Antibody variants against a Ruminococcus DUF6673 protein

The target was a DUF6673 domain-containing protein from Ruminococcus: MSQKKWQINGKEFELDLTDADAVERYENAFEDMTDAEKLIPKDGKASERIRACCSLFEKLFDTIFGEGTSEQIFEGVPTSISAYEEIYLSFLDFAQAQFEADAKQRSARLAKYTPNRKQRRAKKK

The starting binder was an antibody Fv: VH: QVQLVQSGAEVKKPGASVKVSCKAFGYTSKYDYVHWVRQAPGQGLEWVGWIDPYRGVTRYAQKFQGRVTMTRDTSISTAYMELSRLRSDDTAVYYCARLSFSPGDLSGIYWGQGTMVTVSS VL: DIQMTQSPSSVSASVGDRVTIACQASQSIENYLNWYQQRPGKAPQLLIYKASRLASGVPSRFSGSGSGTDFTLTINSLQPEDFATYYCQQLNTAIPTFGGGTKLEIK

Predicted complex (target, then binder):
Amino acid sequence: MSQKKWQINGKEFELDLTDADAVERYENAFEDMTDAEKLIPKDGKASERIRACCSLFEKLFDTIFGEGTSEQIFEGVPTSISAYEEIYLSFLDFAQAQFEADAKQRSARLAKYTPNRKQRRAKKK
Amino acid sequence: QVQLVQSGAEVKKPGASVKVSCKAFGYTSKYDYVHWVRQAPGQGLEWVGWIDPYRGVTRYAQKFQGRVTMTRDTSISTAYMELSRLRSDDTAVYYCARLSFSPGDLSGIYWGQGTMVTVSS
Amino acid sequence: DIQMTQSPSSVSASVGDRVTIACQASQSIENYLNWYQQRPGKAPQLLIYKASRLASGVPSRFSGSGSGTDFTLTINSLQPEDFATYYCQQLNTAIPTFGGGTKLEIK
């Protein structure tokens, strides 16, 4: 069975990507992040752009796990793009591993119901 | 559910300044931007600018650069727009609008009731 | 800035009619276009976001289409409450801009 708990900074956050509502939150979160990038000005203070970029990650996690979650995830983390990206990549690895493990297990369970592979081999003879 | 309540109508003379407030009631996301949009009598909608109330970052339409200042007070969930060196062609209804970026809630733009600002000598 | 051109500036129609309103952007805005309805004396209300997505509570007789530079709002089977002014707005950049509006009047 795939791991449904993402562990980061000594905390756990549950997400079951076999659940349609959870997948919808996941999909909407990435769409929202893409849309929000349009609002980040290209000019002005670099510190403001860094904070705006970090906010995209905060919003992503609040969308996926619920409001207030990003405060727990990023507790004690400096407002640094590289620090935030490390946490984001950890989540991407968790999500990818879950998708792969669940797809493999589903395919294995359904394989006995896939018709005609034994029948096709028998007819060859 | 979000309700935006704006300050009351203002009558100003040319050269003065006006400050309009926009207070949010109900749940708001810290990621929502507050937009300011104006509408002169019988005219269309004109974007003035936005403020990110969480970080205090602003962007203004070029037409208003140097005359508009957007601020906020997060402790009372209120955004402000101040317009200086008023002219008669600044006479308009000024709206605040809050765009939600929550999942499945991109349809959730909330508008204030509008504040009429009249500039006359 | 991205210029938004609406046409027509006004249209007269009867209850039950089908009306089409156009909005054109000066450069590609992908699908980052909103449509608003404004009744006299009221604040604007969102109808359509991301070009074709119906806002919550908006009747299905409203629909939006288009991408890139050319966009259309369609109202099927007009109702008395649909007589209002309609605006498009692009949100493809940090400087969103509105179209000039289309006033829909009863014939």

The site was a largely helical surface rich in carboxylates, including Glu31, Asp32, Asp35, Glu48, Glu58 and Asp62. Among them lay the basic Lys38, Arg51 and Lys59 and the nonpolar Ala36, Leu39 and Pro41. Binder residues carry H: for the heavy chain or L: for the light, and target residues have no prefix. Numbering is sequential along each chain and follows no antibody scheme. Every structure and every effect on binding described here was predicted by computation, not measured.

1. The replacement H:Y54R put arginine in place of a CDR-H2 tyrosine that only grazed Glu58. Predicted binding was far weaker, and the starting Fv remained the working design. The variant could not be placed reliably on the target, so no contacts explained the loss. A nearby carboxylate was apparently not enough to make a flexible cation a substitute for the aromatic ring.

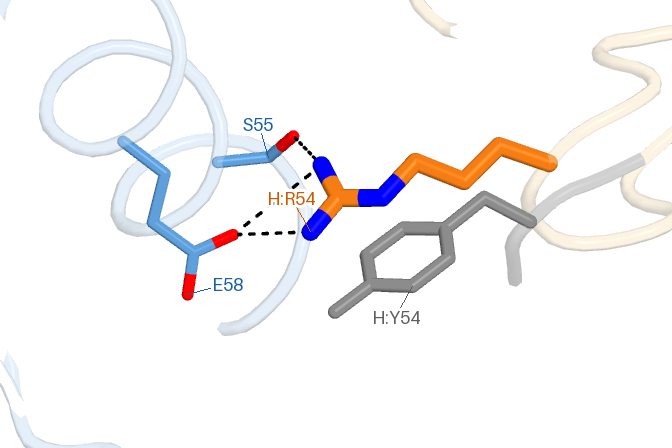
H:Y54R beside Ser55 and Glu58, with the old side chain in gray, the new one in orange and target residues in blue. Each close-up shows one of several predicted models, with close polar atoms joined by dashes; the discussion ignores those that don't recur across predictions.

2. In CDR-L1, L:Y32N exchanged a tyrosine that hydrogen-bonded to Asp35 and lay against both Asp35 and Lys38. Predicted affinity fell sharply, and the tyrosine was kept. No dependable model of the complex emerged. Asparagine can form hydrogen bonds, but it probably lacked the reach and broad surface of the ring.

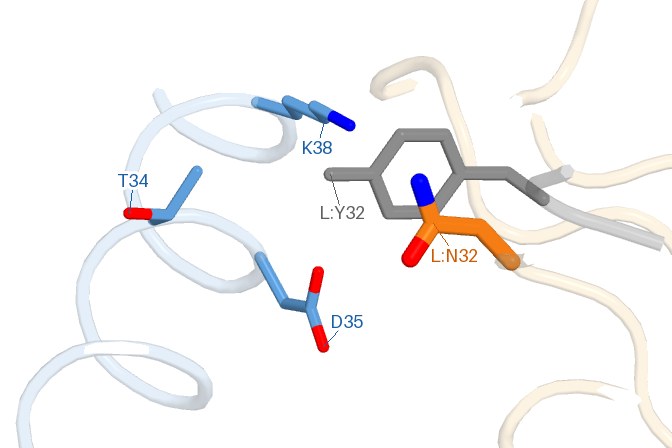
L:Y32N with Thr34, Asp35 and Lys38 of the target.

3. H:Y31L altered a CDR-H1 tyrosine that rested against Glu58, Lys59 and Asp62, with hydrogen bonds to Asp62, Ser70 and the backbone of Glu58. The variant was a much poorer predicted binder and was set aside. Its position on the target was uncertain, but leucine offers neither a flat face nor a hydroxyl, and either loss may have mattered.

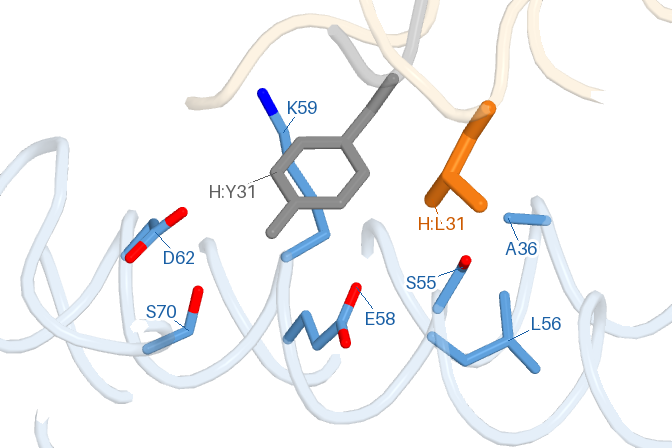
H:Y31L among target residues including Glu58, Lys59, Asp62 and Ser70.

4. L:N92D placed a negative charge in CDR-L3, where the asparagine made marginal contact with Lys38. Predicted binding was much weaker, and the working design stood. The modelled complex was too uncertain to show whether an ion pair formed. An added carboxylate may have been unwelcome against so acidic a surface.

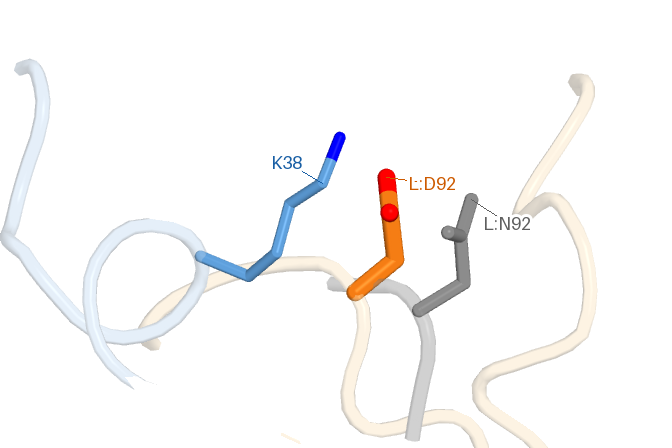
L:N92D next to Lys38 of the target.

5. The CDR-L2 replacement L:R53F put phenylalanine where arginine had formed a salt bridge with Glu31. This variant was expected to be a far weaker binder and was dropped. It had no well-defined binding geometry. The likely cost was the ion pair, which a nonpolar ring cannot supply.

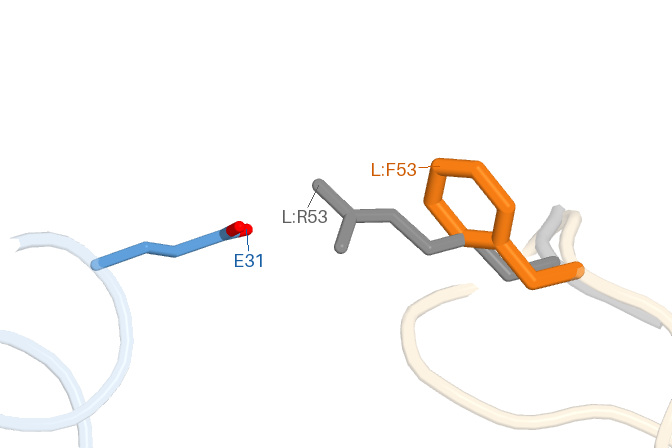
L:R53F near Glu31, with the variant laid onto the earlier design's pose.

6. L:R53Y changed the same arginine, the partner of Glu31, to tyrosine. Predicted affinity fell steeply, so the arginine stayed. Again the complex could not be modelled with confidence. A hydroxyl can donate a hydrogen bond to a carboxylate, but here it seemed no substitute for a positive charge.

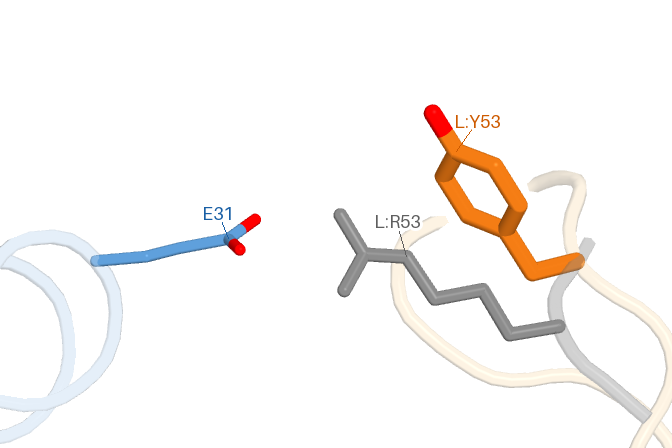
L:R53Y with Glu31 of the target.

7. With L:R53A, the side chain that paired with Glu31 was cut back to a methyl group. The result was a far poorer predicted binder, which was not retained and had no reliable placement. Since a small residue fared as badly as the aromatic ones, loss of the salt bridge was a likelier common cause than crowding.

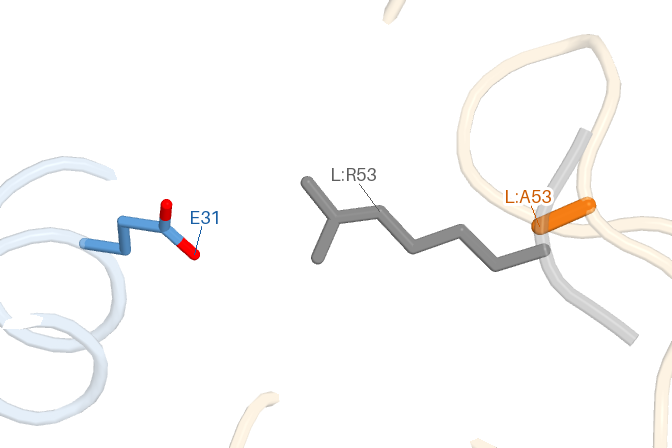
L:R53A shown with target residue Glu31.

8. H:P103G substituted glycine for a CDR-H3 proline that had no consistent contact with the target. Predicted binding was far stronger, and the variant became the working design. The glycine itself only brushed Asn28 and Asp32, but H:Phe101 now packed against Asp32 and H:Tyr54 gained a hydrogen bond to Glu58. Proline restricts the backbone and lacks an amide hydrogen, so glycine probably let the loop, and the interface around it, settle more closely.

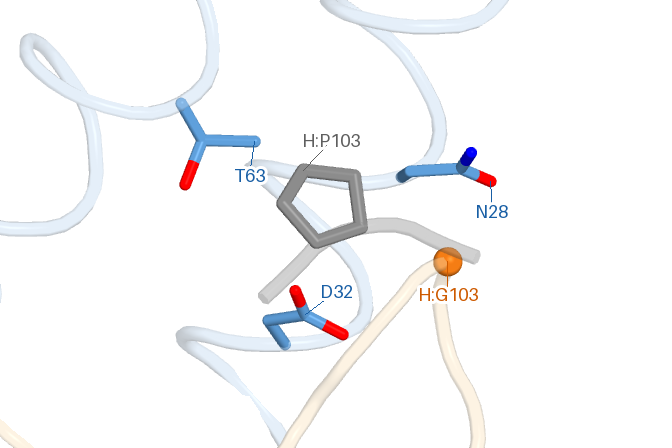
H:P103G with Asn28, Asp32 and Thr63 of the target.

9. Further along CDR-H3, H:D105F put phenylalanine in place of an aspartate that lightly touched Asp32. Predicted affinity was essentially unchanged, and the replacement was not carried forward. The new residue lay against Asp35, Ala36 and Leu39 and made a backbone hydrogen bond to Asp32, while H:Leu106 and L:Lys50 gained packing against Asp35. H:Arg55 also lost its close approach to the like-charged Arg51. These apparent gains may have been offset by the loss of hydrogen bonds from H:Tyr54 to Glu58 and from the H:Gly104 backbone to Asp32.

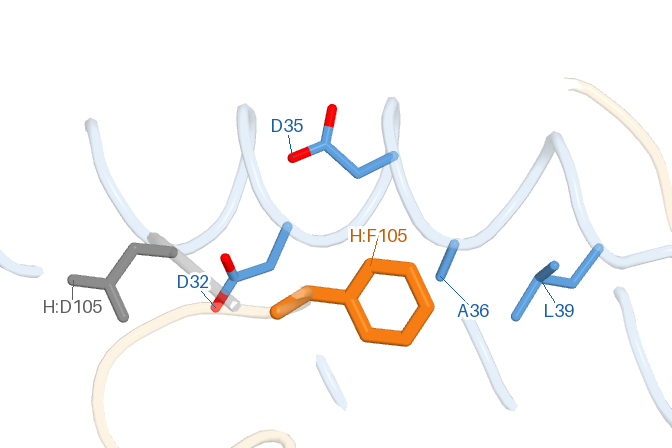
H:D105F with Asp32, Asp35, Ala36 and Leu39, the old binder laid onto the new pose.

10. H:S102H enlarged a CDR-H3 serine that barely reached Asp32. The variant was neither a better nor a poorer predicted binder, and serine was retained. Histidine made only glancing contact with Asp32 and Lys59, while Asp32 lost its packing with H:Phe101 and its hydrogen bond from the H:Gly104 backbone. The contacts did not explain why those losses cost so little.

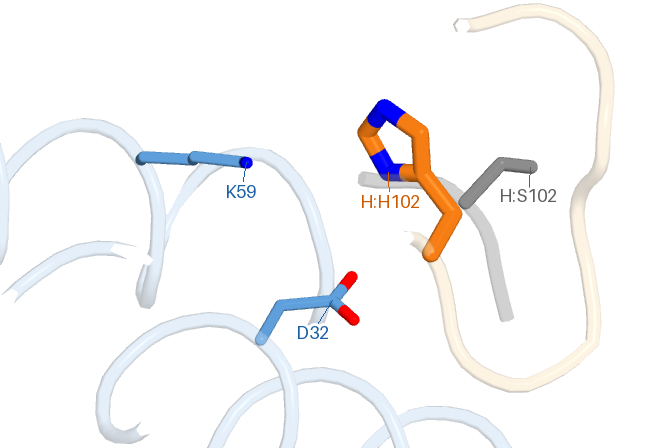
H:S102H beside Asp32 and Lys59 of the target.

11. L:Y32F removed just the hydroxyl from the tyrosine that hydrogen-bonded to Asp35 and rested on Asp35 and Lys38. Predicted binding was weaker, leaving the working design as it was. Phenylalanine preserved the packing against both residues but could not make the hydrogen bond. Taken with the asparagine variant, this suggested that the position needed a hydroxyl held in place by a ring.

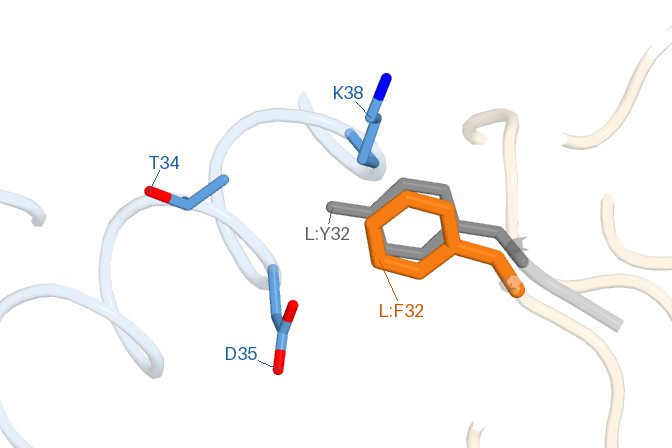
L:Y32F alongside target residues Thr34, Asp35 and Lys38.

12. L:N92D was tried again, now in the design carrying H:Gly103, where the asparagine still only skimmed Lys38. Predicted affinity fell, and the asparagine stayed. The aspartate did form a salt bridge with Lys38, and H:Arg55 was no longer close to Arg51, but H:Phe101 lost its packing against Leu39. Carboxylates are costly to strip of water, and the new ion pair may not have repaid that cost, which would fit the loss in both backgrounds.

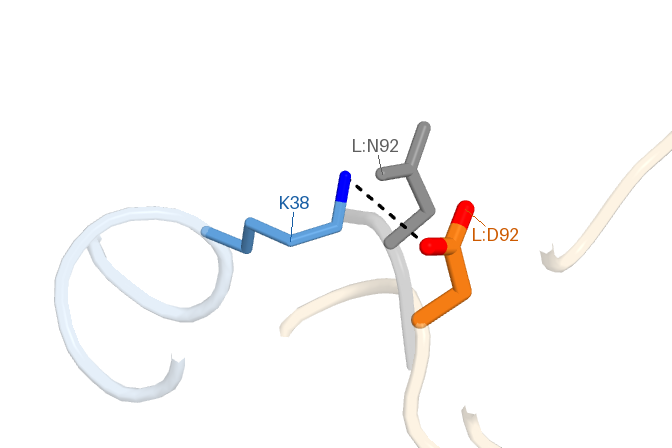
L:N92D shown with target residue Lys38.

13. In CDR-H2, H:V57I lengthened by one carbon a valine that lay against Glu48. The variant was expected to be a stronger binder and became the working design. Isoleucine met the same glutamate and gained no new partner. It may have covered the aliphatic part of that side chain more fully.

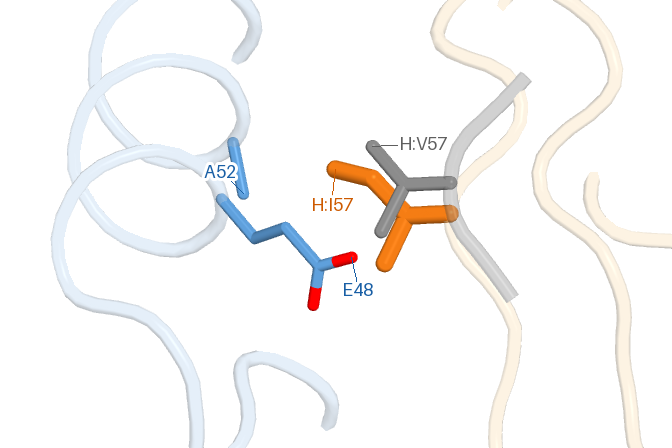
H:V57I with Glu48 and Ala52 of the target.

14. H:P53I exchanged a CDR-H2 proline that made no lasting contact with the target. Predicted affinity rose, and the replacement joined the working design. Isoleucine had no steady contact either, so the interface offered no direct explanation. An effect on the shape of the loop presenting H:Tyr54 and H:Arg55 was one possibility.

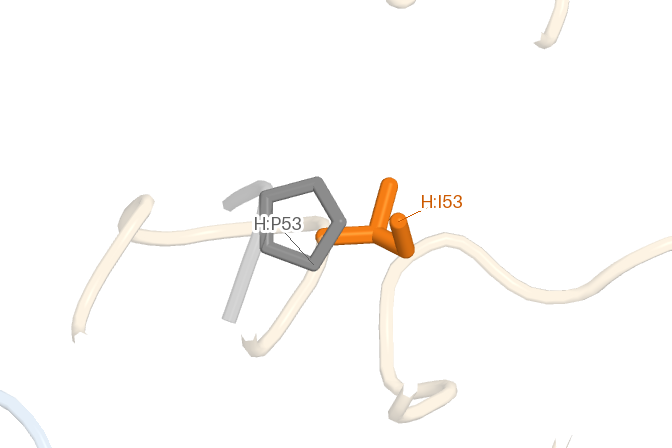
H:P53I, with no target residue near enough to be drawn.

15. H:G103Y put tyrosine in place of the CDR-H3 glycine, whose backbone by now hydrogen-bonded to Asp32. The variant was a poorer predicted binder, and glycine was kept. Tyrosine packed against Asn28, but the backbone hydrogen bond was gone. Since both proline and tyrosine ranked below glycine, the loop probably needed a conformation or a close approach that was easiest without a side chain.

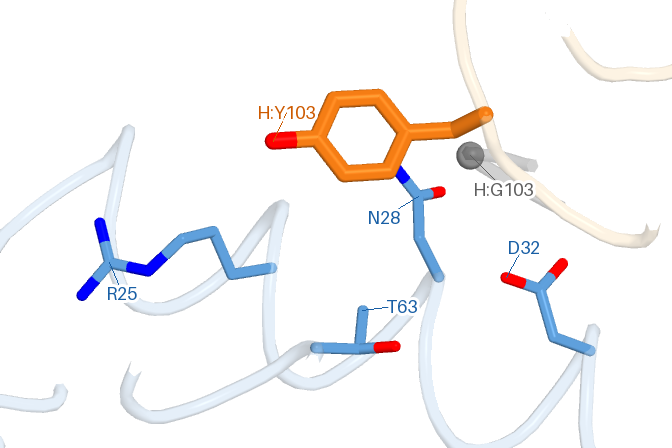
H:G103Y among Arg25, Asn28, Asp32 and Thr63 of the target.

The best design overall carried H:P53I, H:V57I and H:P103G. Its interface was modelled with confidence, and its predicted binding was far stronger than that of the starting Fv.

Its sequence was: VH: QVQLVQSGAEVKKPGASVKVSCKAFGYTSKYDYVHWVRQAPGQGLEWVGWIDIYRGITRYAQKFQGRVTMTRDTSISTAYMELSRLRSDDTAVYYCARLSFSGGDLSGIYWGQGTMVTVSS VL: DIQMTQSPSSVSASVGDRVTIACQASQSIENYLNWYQQRPGKAPQLLIYKASRLASGVPSRFSGSGSGTDFTLTINSLQPEDFATYYCQQLNTAIPTFGGGTKLEIK

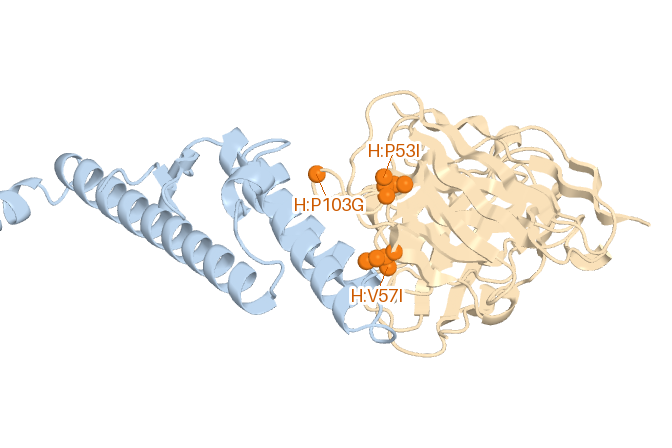
The whole final complex, with the target in pale blue, the binder in pale orange and the side chains that differ from the start as orange spheres.

Against this target, the predictions favored cations and hydrogen-bond donors placed precisely at the carboxylates. Arginine was preferred at L:53, opposite Glu31, and tyrosine at L:32, H:31 and H:54, where it combined packing with hydrogen bonds to Asp35, Asp62 and Glu58, respectively. The final model also paired L:Lys50 with Glu31 and Asp35, H:Arg55 with Glu58, H:Arg59 with Asp43 and Glu48, H:Lys30 with Glu71, and L:Glu30 with Lys38. H:Phe101, H:Tyr33, H:Trp50 and L:Ala94 covered the patch around Leu39 and Pro41. These further ion pairs and nonpolar contacts were not tested by replacement.

The predictions also favored glycine at H:103, where the CDR-H3 backbone bonded to Asp32, and isoleucine both at H:57, against Glu48, and at H:53, away from direct contact. Larger side chains at H:102 and H:105 brought no predicted benefit. The changes to avoid, by these predictions, were loss of the charge at L:53, replacement of the tested tyrosines, aspartate at L:92, and a rigid or bulky residue at H:103.